Swapping side chains on a minibinder for a MerR family regulator

The target is a MerR family transcriptional regulator from Desulfovibrionaceae, or possibly one domain of it. The site is a mostly helical stretch near its C-terminus, where hydrophobic side chains are interspersed with charged ones.

Target sequence: MTPDITSARNLPSRSKLYSRRQLLEITGVGEVRLTEILELGWIDPIMAGNDEPLFLVRDVYRIGKLQRIATDFDVCLTGASIIVDLLDRIETLEKRVEELRRLL

Starting binder, 92 residues: MKKKKERKRKLRQYKRIIKALEALLKRLDKMAKVVREVMEEVEEKNDDGEDKIAQELKELLREIDKTAGILDRLLMANKRQAAEILKELKKD

This is the structural model for those sequences.
Amino acid sequence: MTPDITSARNLPSRSKLYSRRQLLEITGVGEVRLTEILELGWIDPIMAGNDEPLFLVRDVYRIGKLQRIATDFDVCLTGASIIVDLLDRIETLEKRVEELRRLL
Amino acid sequence: MKKKKERKRKLRQYKRIIKALEALLKRLDKMAKVVREVMEEVEEKNDDGEDKIAQELKELLREIDKTAGILDRLLMANKRQAAEILKELKKD
């Protein structure tokens, strides 16, 4: 298998890449919604040789979180993306605090 | 049609998100408290070699405070929506 690894520019390791079709199937988001997400600059896909976007596992998980939050809280796509960013930021901040405590 | 039932459903959804946002603010408050405690330890030792760590702690606290501010505005917006729905339900 599989055509999903061929054009990754920043593939330093064995990261799996997902096609647009695979991402839509996994996450359940619609094509229009994905276009809106990409226009926000919220996800930065890796562009394949004929301008097809490829997505990292992290992108798939973030879009999956977005779908869950938009559904669970009945918020618009933009609102859901803000909440996902806040959650990711909070998790990053918690890790930085823990790392600093270990140094001291 | 069934406007009252739809309003009750939306109110429940707003209550859920308000509760989730409040939990996130508590996590940020905890982090800020820990960072301030560590900053006091660094200052009390009066170690000039630790200026880079003090700078990182100040930046971290600033990022926590900025994030809490965004979250608080979002919380207040959702509370206003819930209050409006509750007000309309009480008119009936």

The binder lays two helices along this site, from target Phe73 and Asp74, past Ile90 and Leu93, to Leu104. All structures and effects here come from comparing computed models, not from measurements. Each candidate is made from the parent, the best design so far, and its swaps are kept only if it beats that parent.

1. The first candidate swaps Arg9 to Asn and Met31 to Tyr, both on binder helix 1. Arg9 grazes target Asp74, while Met31 rests against target Leu93, Glu94 and Val97. The pair likely makes a looser binder than the parent. The model finds no reliable placement for it, so contacts cannot explain why.

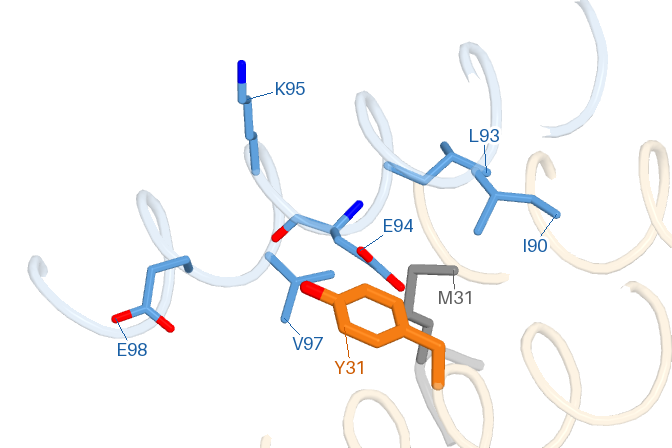
Met31 to Tyr near target Leu93, Glu94 and Val97, with the old side chain gray, the new one orange and target residues blue. Here and below, any dashes link polar atoms that lie close in one sampled model; some don't hold up in repeat predictions, and the text doesn't count them.

2. On helix 2, Leu60 goes to Phe and Ile64 to Ser. Leu60 lies against target Arg96 and Val97, and Ile64 against Leu93. The change seems to hurt predicted binding. Phe60 meets Leu93 and Val97, Ser64 hardly reaches Leu93, and binder Leu28 and Val34 lose their packing. That disturbance of helix 1 may outweigh a new hydrogen bond from binder Thr67 to target Arg89.

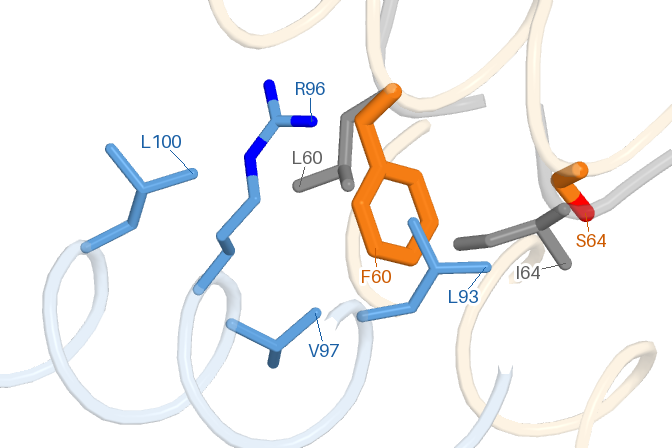
Leu60 to Phe and Ile64 to Ser, with target Leu93, Arg96, Val97 and Leu100.

3. Leu28 to Phe comes with Glu63 to Tyr. In the parent, Leu28 touches target Ile90 and Glu63 forms a salt bridge with target Arg96. These swaps greatly weaken the modelled association. No trustworthy pose emerges, so crowding by the rings is only a guess.

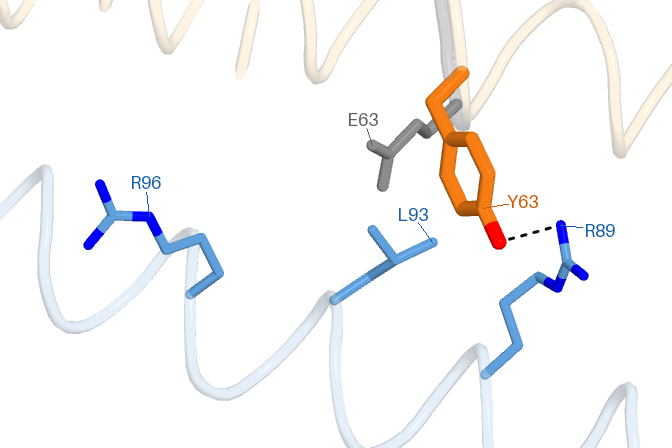
Glu63 to Tyr beside target Arg89, Leu93 and Arg96.

4. Next are Ile17 to Thr, where helix 1 meets target Phe73, and Leu60 to Val, where helix 2 meets Arg96 and Val97. This candidate is expected to bind about the same. Both smaller side chains keep only glancing contacts, but binder Glu56 gains a salt bridge to Arg96, which may compensate.

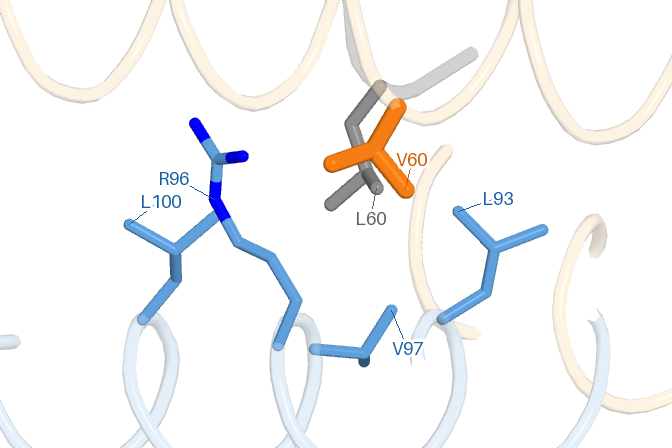
Leu60 to Val facing target Leu93, Arg96, Val97 and Leu100.

5. Gln13 to Glu and Leu24 to Val both alter helix 1. Gln13 sits against target Asp74, and Leu24 against Leu87 and Ile90. The swaps render the binder far less potent in predicted binding. There is no dependable pose to inspect, though an acid beside Asp74 could be repelled, and valine could fall short of the hydrophobic patch.

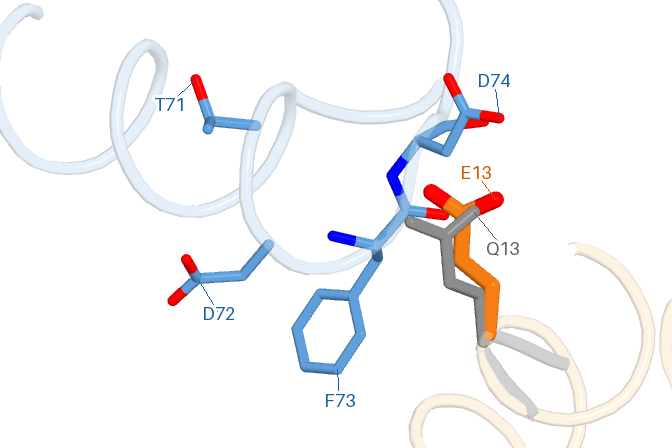
Gln13 to Glu near target Phe73 and Asp74, with the variant laid onto the parent's pose.

6. This candidate takes Arg9 to His and Thr67 to Phe. Arg9 skims target Asp74, and Thr67, on helix 2, leans on target Arg89. The modelled binder grips the target worse. His9 hydrogen bonds to Asp74 and Phe67 spreads over Leu86, Arg89 and Ile90, so the contacts look favorable and do not account for the loss.

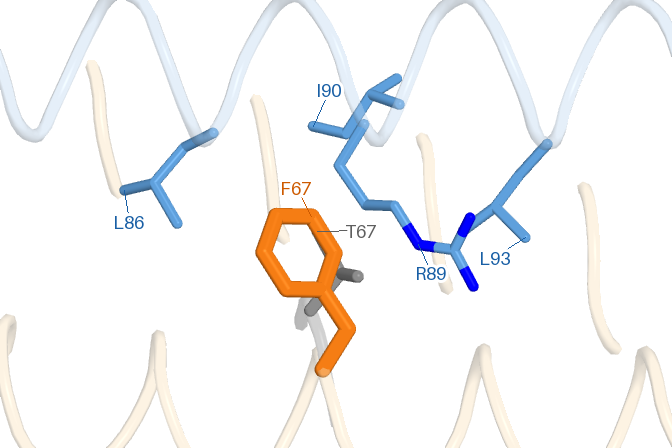
Thr67 to Phe among target Leu86, Arg89, Ile90 and Leu93.

7. Ile53 to Val and Leu74 to Ile both sit on helix 2. Ile53 brushes target Leu104, and binder Leu74 brushes target Ile83 and Leu86. Predicted binding is neither tighter nor looser. Val53 has no lasting contact, Ile74 grazes Ile82 and Leu86, and binder Thr67 hydrogen bonds to Arg89. Such marginal positions probably have little to lose.

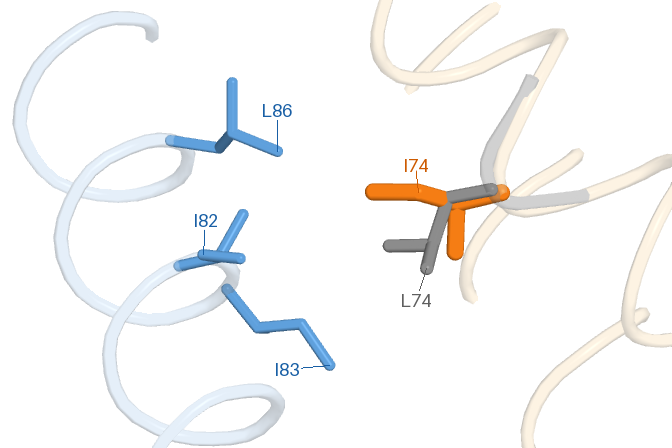
Leu74 to Ile next to target Ile82, Ile83 and Leu86.

8. Gln13 to Tyr is paired with Arg16 to Met, a helical turn away. Gln13 contacts target Asp74, while Arg16 just reaches Asp72 and Phe73. In the model, the change appears to hurt. Tyr13 stays against Asp74 and Met16 settles onto Phe73, leaving no obvious culprit, although removing a positive charge near the aspartates may matter.

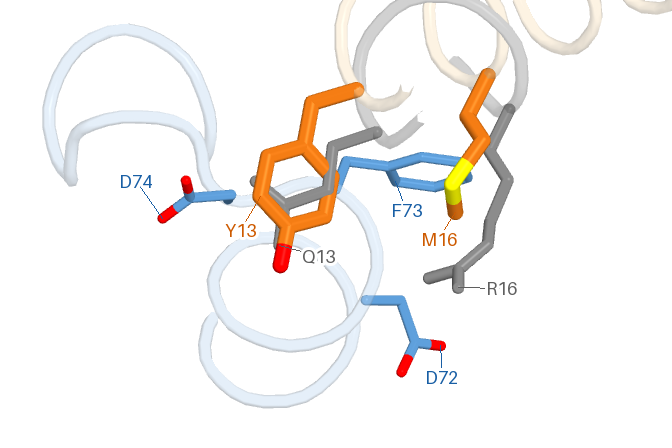
Gln13 to Tyr and Arg16 to Met, with target Asp72, Phe73 and Asp74.

9. Ile17 to Trp changes a partner of target Phe73, and Glu63 to Gln changes the salt bridge partner of target Arg96. The computed association is essentially unaltered. Trp17 covers Phe73 and Ile83, while Gln63 only skims Arg89 and Leu93. Either the added packing offsets the lost bridge or neither matters much.

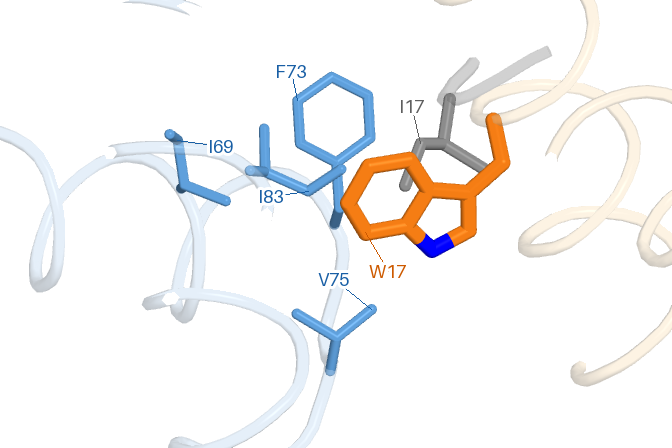
Ile17 to Trp amid target Ile69, Phe73, Val75 and Ile83.

10. Glu63 to Gln returns, now with Arg16 to Asn. The parent's Glu63 pairs with target Arg96, and its Arg16 grazes Asp72 and Phe73. With these in place, predicted affinity stays about level. Asn16 meets Phe73, Gln63 meets Leu93, and binder Arg27 gains packing as Val34 and Val38 lose some. Binder Glu56 takes over the bridge to Arg96, suggesting that Glu63 is replaceable.

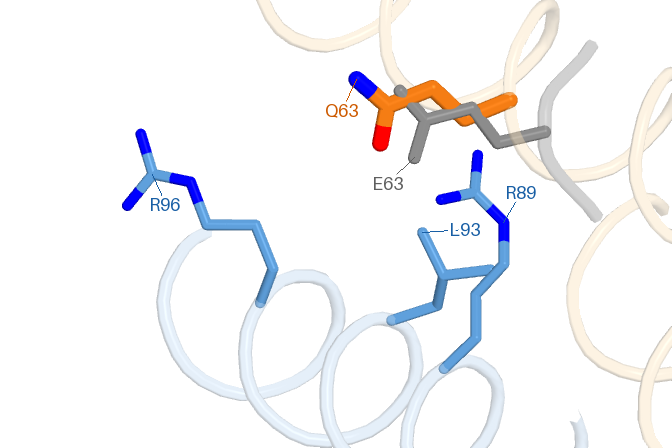
Glu63 to Gln alongside target Arg89, Leu93 and Arg96.

11. Helix 1 receives Ile17 to Pro and Val42 to Ile. Ile17 rests on target Phe73, and Val42 lightly touches Leu104. The binder comes out neither more nor less potent in predicted binding. Pro17 still meets Phe73, and Ile42 makes no steady contact. Binder Thr67 and Leu74 gain packing while Gln13 and Leu60 lose some, so the interface may adjust around proline, which usually strains a helix.

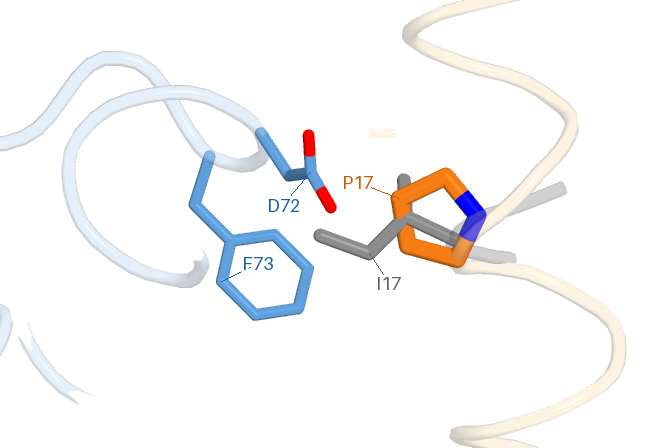
Ile17 to Pro by target Asp72 and Phe73, with the parent laid onto the new pose.

12. Here the swaps are Leu28 to Trp and Val34 to Asp. Leu28 contacts target Ile90, and Val34 contacts Val97 and Arg101. The expected grip is worse. Trp28 spans Leu86, Arg89, Ile90 and Leu93, binder Leu24 shifts from Ile90 to Leu86, and Asp34 only grazes Arg101. The large ring may displace its neighbors, or the acid may suit Val97 poorly.

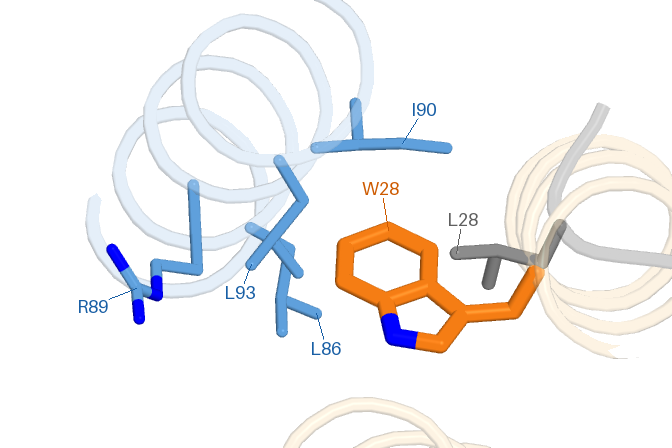
Leu28 to Trp opposite target Leu86, Arg89, Ile90 and Leu93.

13. Ile53 to Val and Glu63 to Asp each remove a carbon. Ile53 skims target Leu104, and Glu63 bridges to Arg96. The binder is likely no tighter or looser than the parent. Val53 again loses touch, but Asp63 forms salt bridges with both Arg89 and Arg96, and binder Thr67 hydrogen bonds to Arg89. Extra ion pairing seems to buy little here, perhaps because water competes for it.

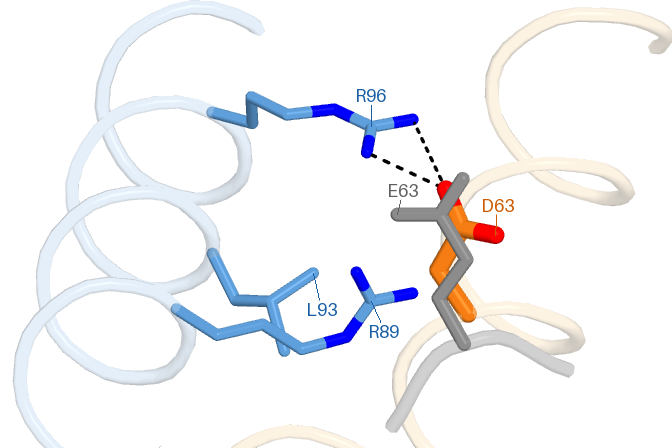
Glu63 to Asp with target Arg89, Leu93 and Arg96.

14. Met31 to Gln accompanies Glu63 to Arg. Met31 lies across target Leu93, Glu94 and Val97, and Glu63 pairs with Arg96. The change seems to do nothing to predicted binding. Gln31 keeps Glu94 and Val97 but gives up Leu93, and binder Val38 leaves Leu104. Arg63 now lies on Leu93 and binder Glu56 picks up Arg96, which may be why the charge reversal is tolerated.

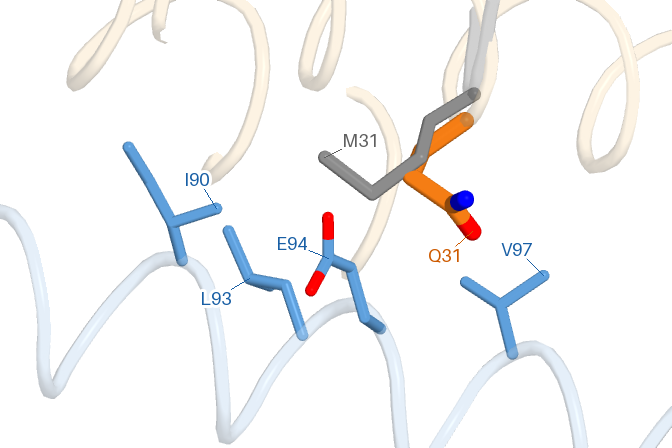
Met31 to Gln facing target Ile90, Leu93, Glu94 and Val97.

15. This candidate combines Leu24 to Val with Thr67 to Val. Leu24 presses on target Leu87 and Ile90, and Thr67 on Arg89. Together they weaken the computed association. Val24 keeps just a faint contact with Leu87, and Val67 moves to Ile90. Both candidates carrying Val24 fare worse, hinting that leucine's reach matters, though neither tests it alone.

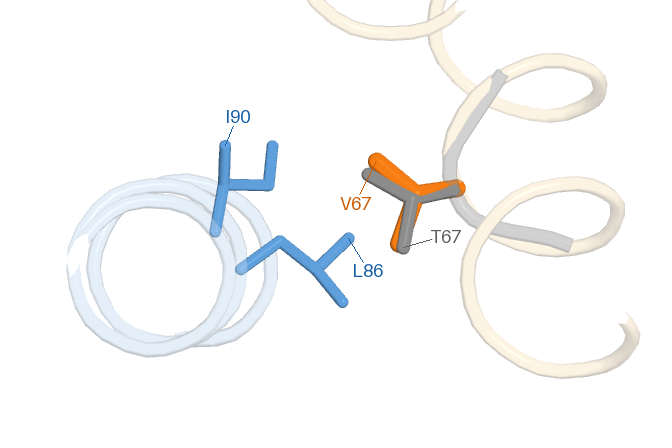
Thr67 to Val near target Leu86 and Ile90, with the parent laid onto the new pose.

16. Glu56 to Asp and Leu60 to Ile fall on neighboring turns of helix 2. Glu56 grazes target Leu100, and Leu60 touches Arg96 and Val97. The candidate is predicted to bind much as the parent does. Asp56 still grazes Leu100, and Ile60 holds only Arg96. As with valine earlier, position 60 appears to accept another aliphatic side chain.

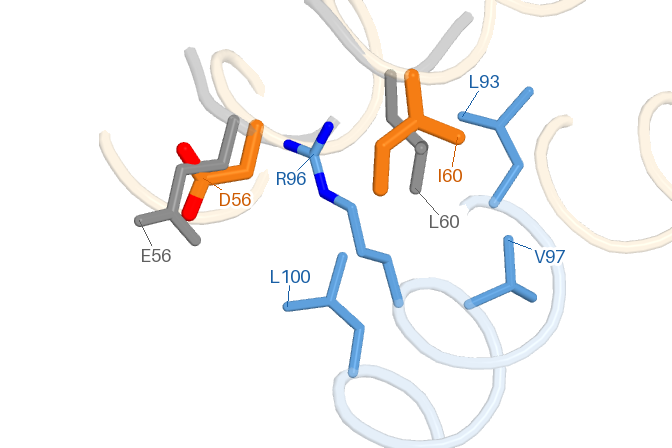
Leu60 to Ile and Glu56 to Asp, with target Leu93, Arg96, Val97 and Leu100.

17. Met31 to Leu is tried with Glu63 to Arg. Again, Met31 starts against target Leu93, Glu94 and Val97, and Glu63 is bridged to Arg96. The swaps render the binder more potent in predicted binding, and this becomes the parent. Leu31 keeps methionine's partners, Arg63 lies on Leu93 and binder Glu56 bridges to Arg96, although Val34 and Val38 lose some packing. Candidate 14 differs only in having Gln31, so leucine earns the advantage over it, probably by offering Leu93 and Val97 a nonpolar surface.

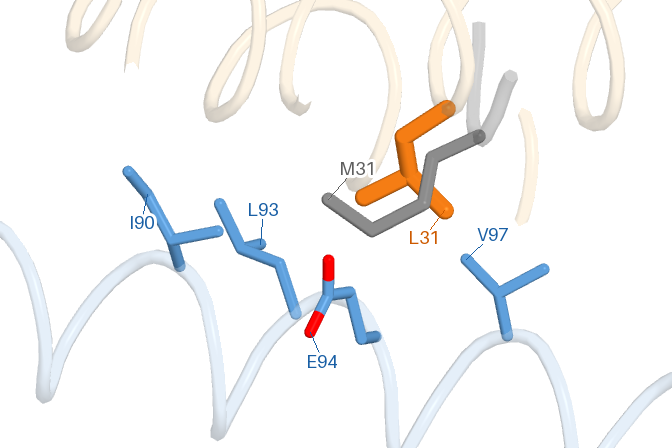
Met31 to Leu beside target Ile90, Leu93, Glu94 and Val97.

18. On the parent carrying Leu31 and Arg63, Ala20 goes to Tyr and Ile64 to Arg. Ala20 touches target Phe73, and Ile64 touches Leu93. The modelled binder grips the target far better, and both swaps are kept. Tyr20 reaches Phe73 and Ile83, whereas Arg64 only brushes Leu93. A ring covering hydrophobic surface beyond alanine's reach is a plausible reason, but no candidate separates the two swaps.

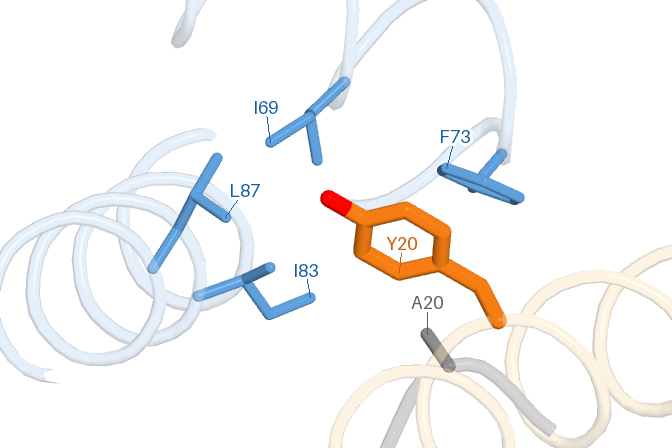
Ala20 to Tyr among target Ile69, Phe73, Ile83 and Leu87.

Candidate 18 is the best overall. It carries Ala20 to Tyr, Met31 to Leu, Glu63 to Arg and Ile64 to Arg, has a confidently modelled interface, and is predicted to bind far better than the start.

Final sequence: MKKKKERKRKLRQYKRIIKYLEALLKRLDKLAKVVREVMEEVEEKNDDGEDKIAQELKELLRRRDKTAGILDRLLMANKRQAAEILKELKKD

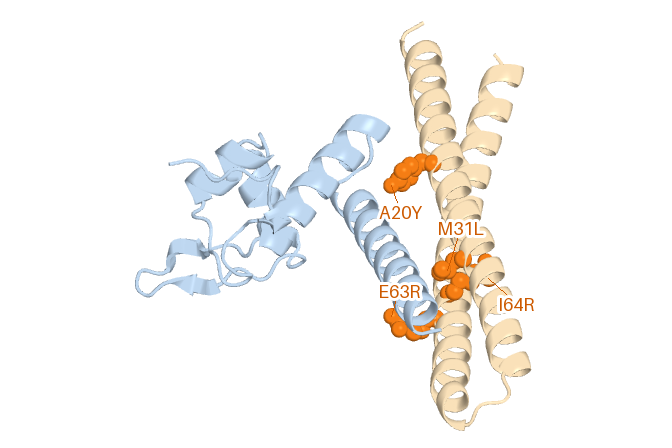
The final complex, with the target pale blue, the binder pale orange and side chains that differ from the start as orange spheres.

For this target, the predictions favor a long hydrophobic stripe on binder helix 1. Ile17 and an aromatic Tyr20 cover target Phe73 and Ile83, Leu24 and Leu28 meet Ile90, and Leu31 lies across Leu93, Glu94 and Val97. Helix 2 backs this with aliphatic Leu57, Leu60 and Ile70, against target Leu100, Val97 and Leu86 respectively. Salt bridges flank the stripe, from binder Arg9 to Asp74, Arg27 to Glu94 and Glu56 to Arg96. Binder positions 17 and 63 accept varied side chains, and 63 need not be acidic.

The predictions disfavor candidates that shorten binder Leu24, put rings at 28, 31, 60 or 67, place an acid at 34, or replace Arg9, Gln13 or Thr67. Each of those swaps is tested alongside another, so treat them as cautions whose individual costs are unknown.